A phenylalanine on a helix of the target, flanked by histidines and a tyrosine, lay at the centre of the site. The target was a hemerythrin-like domain-containing protein from saccharomyceta, and the binder a helical miniprotein of 63 residues. All structures and effects of mutations were inferred from computational predictions, and none was measured.

Target sequence: MSDQCDTKNSNDTAPSQGAEVDCDKPEKELPKLTPAEFRVYNRLAEHMDYFHNHFRHSWNELYTACSDNKRPSGVSIRQFLNMGSQFLSQLNVHHSIEEQSIFPVLAKKMPEFKKEVHLLKQHKEIHKGMDRLEAYLMDCRSGEKELRLDEMKKVMDSFGKVLWDHLDDEVKTLRAENMRKYWTQEEMRRLPI

Starting binder sequence: MRNIIFYIEKEFFEFLDNLSGKSPEDLKEELMRLFKKFMGNKKDHKKQVKKVFKIALKILKKQ

The predicted pose of the binder on its target:
Amino acid sequence: MSDQCDTKNSNDTAPSQGAEVDCDKPEKELPKLTPAEFRVYNRLAEHMDYFHNHFRHSWNELYTACSDNKRPSGVSIRQFLNMGSQFLSQLNVHHSIEEQSIFPVLAKKMPEFKKEVHLLKQHKEIHKGMDRLEAYLMDCRSGEKELRLDEMKKVMDSFGKVLWDHLDDEVKTLRAENMRKYWTQEEMRRLPI
Amino acid sequence: MRNIIFYIEKEFFEFLDNLSGKSPEDLKEELMRLFKKFMGNKKDHKKQVKKVFKIALKILKKQ
Repeated sequence: MSDQCDTKNSNDTAPSQGAEVDCDKPEKELPKLTPAEFRVYNRLAEHMDYFHNHFRHSWNELYTACSDNKRPSGVSIRQFLNMGSQFLSQLNVHHSIEEQSIFPVLAKKMPEFKKEVHLLKQHKEIHKGMDRLEAYLMDCRSGEKELRLDEMKKVMDSFGKVLWDHLDDEVKTLRAENMRKYWTQEEMRRLPI
Repeated sequence: MRNIIFYIEKEFFEFLDNLSGKSPEDLKEELMRLFKKFMGNKKDHKKQVKKVFKIALKILKKQ
């Protein structure tokens, strides 16, 4: 089943072979995508990964400072709090666009984007963590709390794993190999995304 | 319709990245310019544009 002459991503599929029954392949293996077809099917994954790499970078700037217990050189407490707020603002916009404009379109054919399924459960957990971090940053801005990078780290750790898992899981779900299971090329071109 | 939602998001990210050092009036003007750009140019996505604009306004209020 997984034994194909294909060289592109030979780690696909298909996991097989042993007995004469094994010569009885699954009803269909999908044909290898040409480079042009791959670009059509993979476009959402590529665009999403662009934004996800931005979030990885922003997270790492904050998290490194917290882990090292040292703000970046030349960055005031106020500027550092602004970095945290900008990260949360951009992630909030990104997730709102996904939930309002992207996931509902994809959910028409793809179970992975329906409510109460893995990806949206991850969103809910991430949003809870974002609310905790926002509250902490607001308390620091108001003077209710002194900024303590070890305490900020604990808040980030409370949702960092689910965030990073989500950044990978969503793009994996959007990759060409999965999208082609649900959409034709023409449908991919017509998606209002 | 080519990547319109991702294009809208990218423009608003650039807006959010450039908040520092600008007055509230300047930020409001820039946000209104973006809103008009997408509302006037691509009417097919008015609902999505309005939603993103509301989120951006909420973010500005927290600044």

That phenylalanine, target F51, was initially surrounded by F6, E9, K10 and F13 from the binder's first helix. The binder's third helix lay along the target stretch from S89 to Q100. Each candidate carried mutations in the binder and was compared with the parent, the best design up to that point.

The first candidate combined M to Y at position 1, I to H at position 5 and D to L at position 17. According to the prediction, it held the target less well, and it could not be placed reliably. Binder I5 had rested against target S101, I102 and I193, and D17 had hydrogen-bonded to target Q90. Histidine may have been too polar for the first role, and leucine could not fill the second.

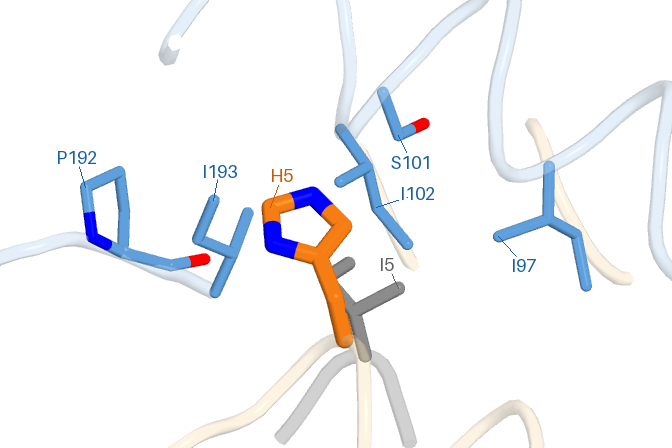
I to H at binder position 5 near target I102 and I193, with the old side chain gray, the new one orange and target residues blue. Throughout, dashed lines are the polar contacts of just the one model drawn; a bond that most other predictions lack is treated as absent in the text.

The next variant carried L to I at position 27 and K to R at position 62; predicted affinity increased. Position 27, in the second helix, made no lasting target contact, while R62 kept the lysine's salt bridge to target E134. Binder N3 and I4 gained backbone hydrogen bonds to target I193, as did the K51 side chain to the backbone of target Q100. Neither mutation obviously explained these distant gains, but both were carried forward.

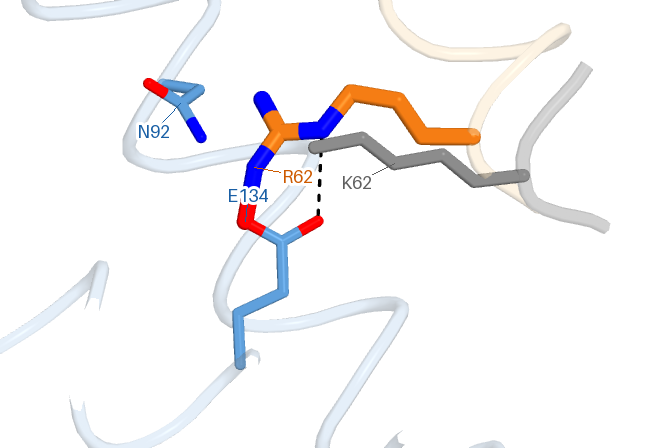
K to R at binder position 62, with target N92 and E134.

E to I at position 9 with K to Y at position 10 was expected to loosen binding. Binder I9 still touched target F51 and I97 but could not reproduce the glutamate's hydrogen bond to target H94. Binder Y10 added one to target H47, apparently too little to offset that loss and the disappearance of the backbone bonds from binder N3 and I4 to target I193.

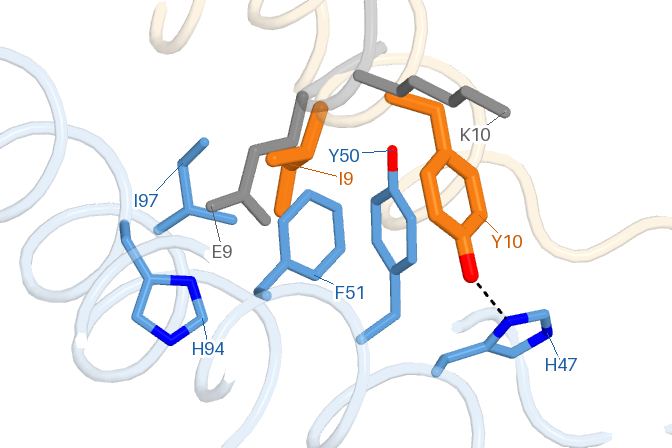
Mutations at binder positions 9 (E to I) and 10 (K to Y), with target H47, Y50, F51, H94 and I97.

N to F at position 3 and Q to R at position 48 made the binder far better at holding the target, according to the prediction. In the binder's N-terminal loop, F3 traded the asparagine's hydrogen bonds for a seat against target R43, L44, H47 and I193. On the third helix, R48 lay along target P192 and I193, where glutamine had only grazed P192. Greater burial of nonpolar surface plausibly outweighed the lost polar contacts, including binder R62's salt bridge. The pair entered the parent together.

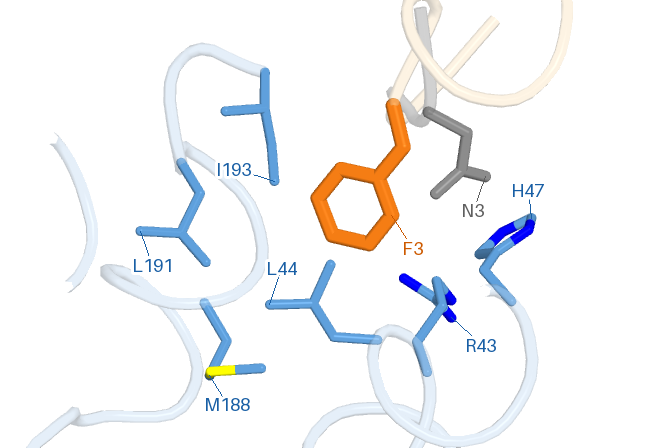
N to F at binder position 3, with target R43, L44, H47 and I193.

With F to G at position 3 and F to M at position 6, computed affinity fell sharply. Glycine, lacking a side chain, only skimmed the surface that binder F3 had covered. Binder M6 still reached target L44, H47 and I102 but lost M48 and F51. Removing both rings probably left this hydrophobic patch underfilled.

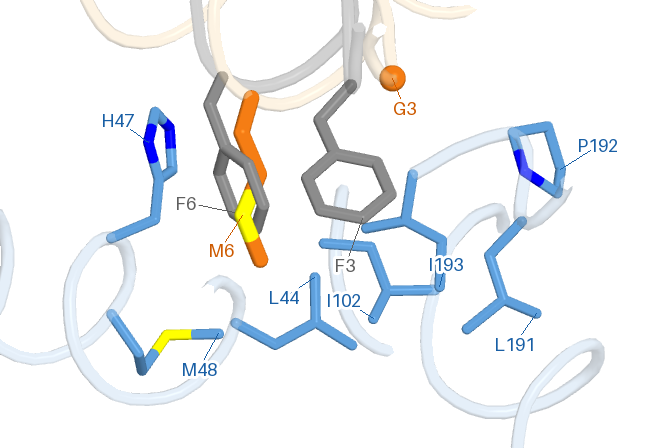
F to G at binder position 3 and F to M at position 6, with target L44, H47, M48 and I193.

A candidate with I to L at position 5, Y to F at position 7 and K to R at position 10 was predicted to bind less tightly. Binder L5 gained contact with target I97 and S101, and R10 stayed against target Y50 and F51. However, F7 lost the tyrosine's contact with target H47, and binder R48 slipped off target I193. No single cause stood out among these conservative mutations.

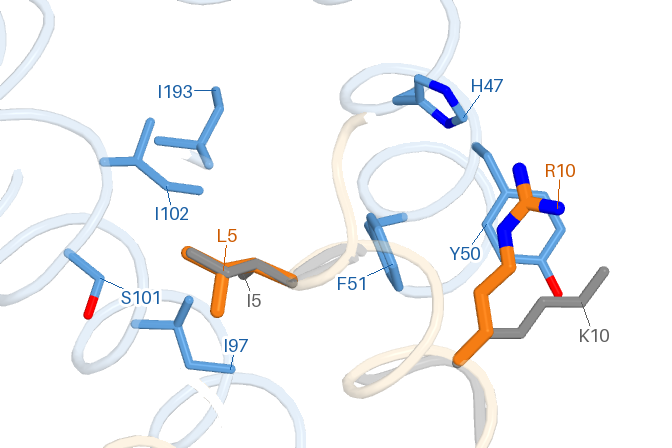
I to L at binder position 5 and K to R at position 10, with target Y50, F51, I97 and I193.

In the prediction, F to H at position 6 with K to E at position 10 left the binder much worse at holding the target. Binder H6 and E10 formed hydrogen bonds to target H47 and Y50, respectively, but H6 no longer reached target L44 or I102. The new bonds seemingly could not pay for a smaller, polar ring in a largely hydrophobic pocket.

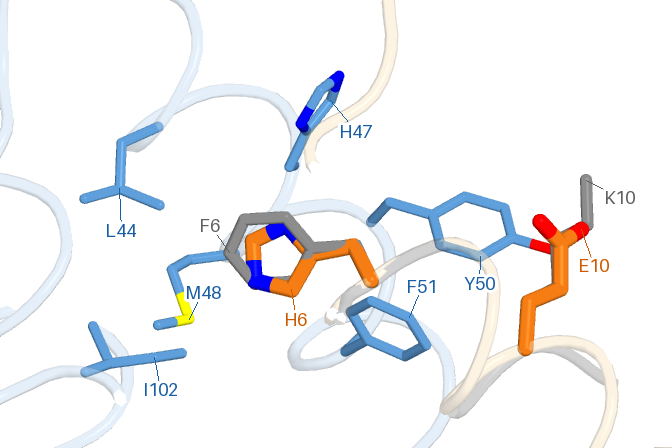
F to H at binder position 6 and K to E at position 10, with target L44, H47, Y50 and I102.

Another variant paired F to H at position 6 with E to Y at position 9; predicted affinity dropped steeply. No dependable binding arrangement emerged, so the new contacts were unknown. Both original residues had bordered target F51, and the pair may have disturbed the hydrophobic pocket and the hydrogen bond to target H94 at once.

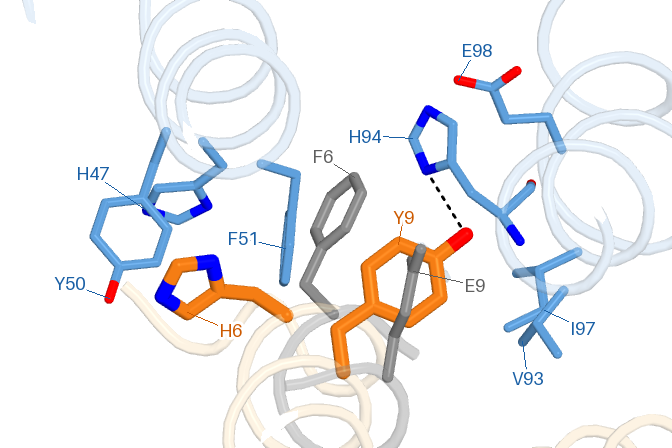
F to H at binder position 6 and E to Y at position 9, with target H47, F51, H94 and I97.

R to P at position 2 was expected to leave binding about as tight as before. Binder R2 had sat near the similarly charged target R43 and R189, whereas proline merely brushed R43. Removing the possible repulsion thus brought no evident benefit, and the parent was retained.

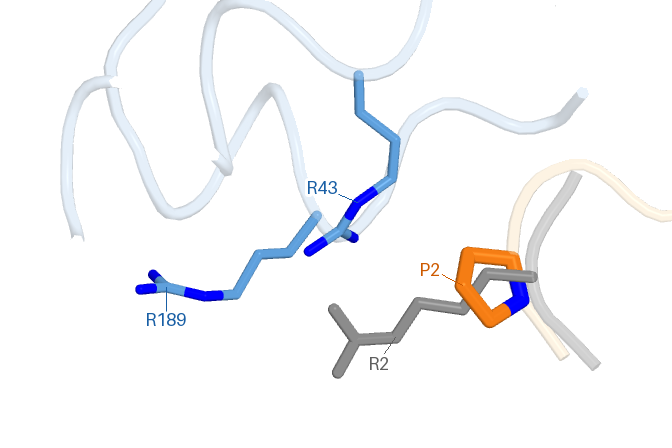
R to P at binder position 2, with target R43 and R189.

According to the prediction, I to V at position 59 improved the binder's hold. Both side chains touched target N92 and V93, and binder K51 lost its nonpolar contact with target Q100, so the contacts did not explain the gain. The smaller side chain may have let the third helix settle more comfortably. V59 was carried forward.

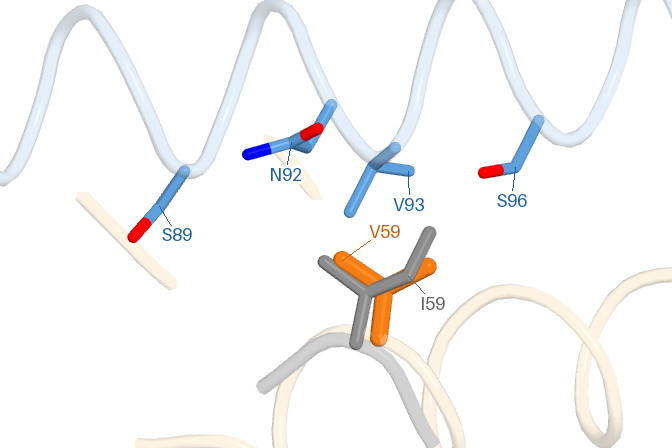
I to V at binder position 59, with target N92 and V93.

The next candidate carried I to V at position 4, F to M at position 6 and F to Y at position 13; modelled affinity was much lower. Binder V4 lost the backbone bond to target I193, M6 lacked the contact with target M48, and binder F3 came away from target R43, L44 and H47. Binder Y13 remained against target F51, H54, F55 and Q90, suggesting that the damage lay nearer the binder's N-terminus.

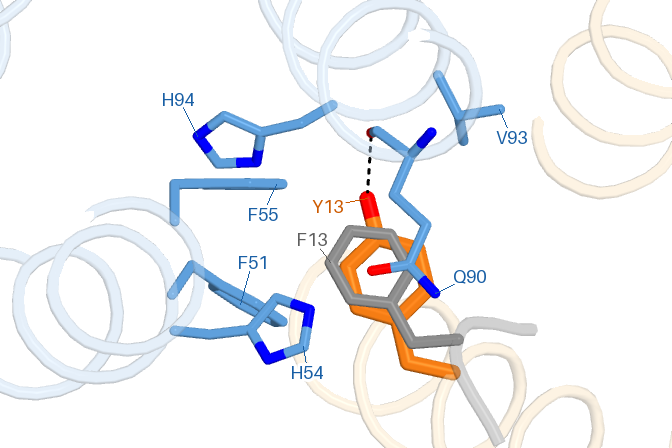
F to Y at binder position 13, with target F51, H54, F55 and Q90.

L to M at position 16 with L to A at position 60 was predicted to weaken binding greatly. Binder M16 kept a backbone hydrogen bond to target Q86 but lost the leucine's contact with target Q90, while A60 gave up a faint contact with target S89 and V93. The distant backbone bonds from binder I4 and I5 to target I193 also vanished, so the leucines may have supported the binder's own helical arrangement.

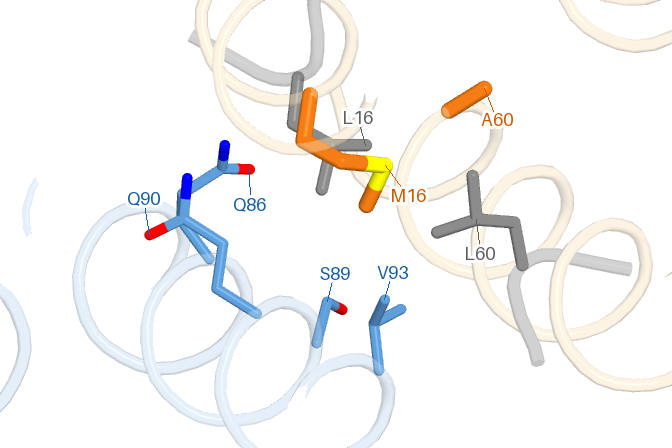
L to M at binder position 16 and L to A at position 60, with target Q86, S89, Q90 and V93.

R to N at position 48 and K to Y at position 51 made the binder's predicted hold far poorer, and its placement became uncertain. Binder R48 had covered target P192 and I193, and K51 had hydrogen-bonded to the backbone of target Q100. A short asparagine and a rigid tyrosine probably could not replace these long, flexible side chains.

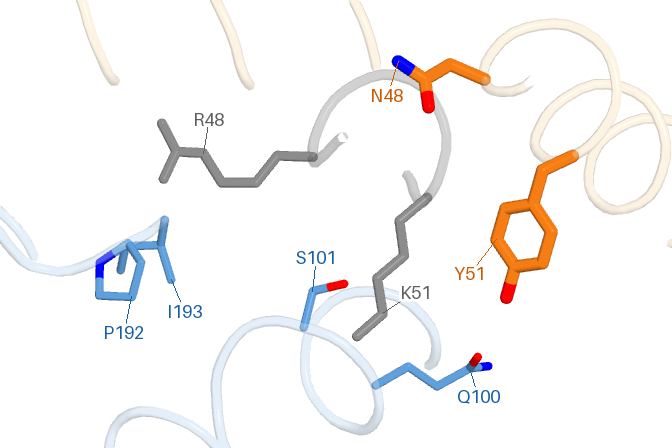
R to N at binder position 48 and K to Y at position 51, laid onto the parent's pose, with target Q100, P192 and I193.

For the variant with F to W at position 6 and R to Y at position 48, computed affinity decreased markedly. Binder W6 touched the same target residues as phenylalanine had, but Y48 left target P192 and I193 for I97. The whole binder shifted, losing the backbone bonds from its I4 and I5 to target I193. Either bulky ring could have displaced it.

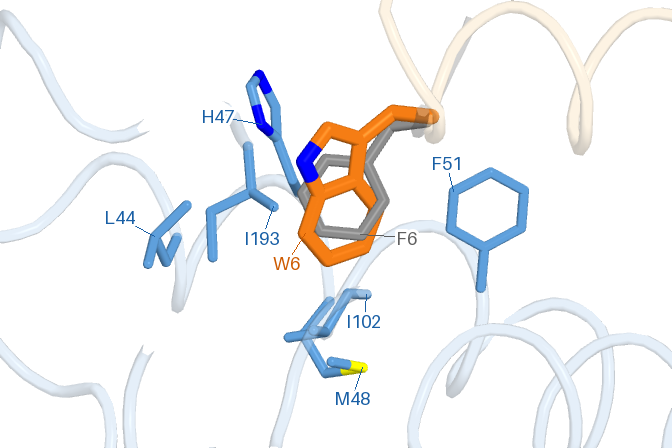
F to W at binder position 6, with target L44, H47, M48, F51 and I102.

R to Q at position 2, D to E at position 17 and K to D at position 58 were together expected to tighten binding. Binder Q2 replaced a positive charge with a hydrogen bond to the backbone of target M188. Binder E17 kept the bond to target Q90 but lost that to Q86, and position 58 remained off the interface. Binder R48 gained a bond to the backbone of target I193, while I5 lost one. Since proline at position 2 had not helped, the new bonds seemed a likelier explanation than charge removal there, although no mutation was isolated. All three were kept.

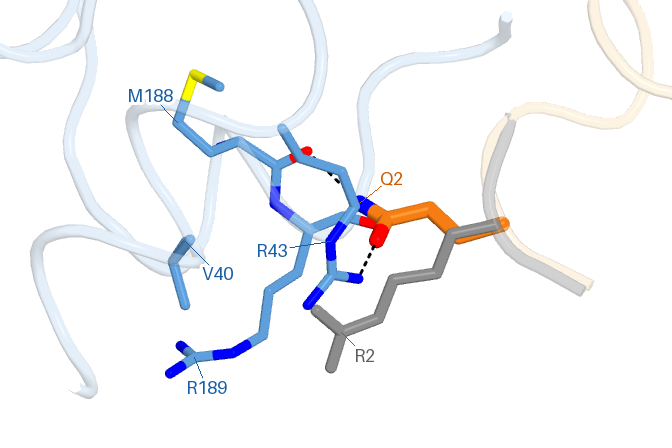
R to Q at binder position 2, with target R43, M188 and R189.

This candidate was the best overall, with a confidently modelled interface and far stronger predicted binding than the starting design.

Final binder sequence: MQFIIFYIEKEFFEFLENLSGKSPEDIKEELMRLFKKFMGNKKDHKKRVKKVFKIALDVLKRQ

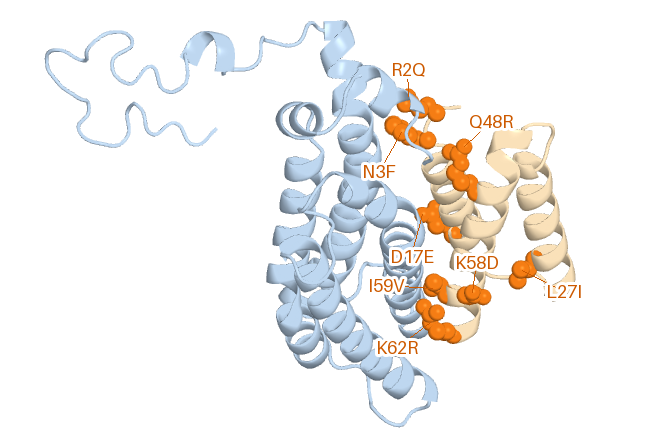
The final complex, with the target pale blue, the binder pale orange and side chains differing from the start as orange spheres.

The predictions favored phenylalanine at binder positions 3 and 6, covering the patch around target L44 and H47, and at position 13, beside target F51, H54 and F55. They favored glutamate at position 9 for its bond to target H94, and long, flexible side chains at positions 10, 48 and 51. Target I193, at the end of the chain, was best engaged by binder F3, I5, R48 and the backbone of I4. At the edges, the preferred design had a neutral hydrogen-bonding residue at position 2, an acid at position 17 and a small branched residue at position 59.

The predictions argued against making position 6 polar, flexible or larger, replacing E9 or R48, or changing L16 and L60 together. These cautions came from combined mutations, whereas valine at position 59 was the only predicted gain traced to a single change.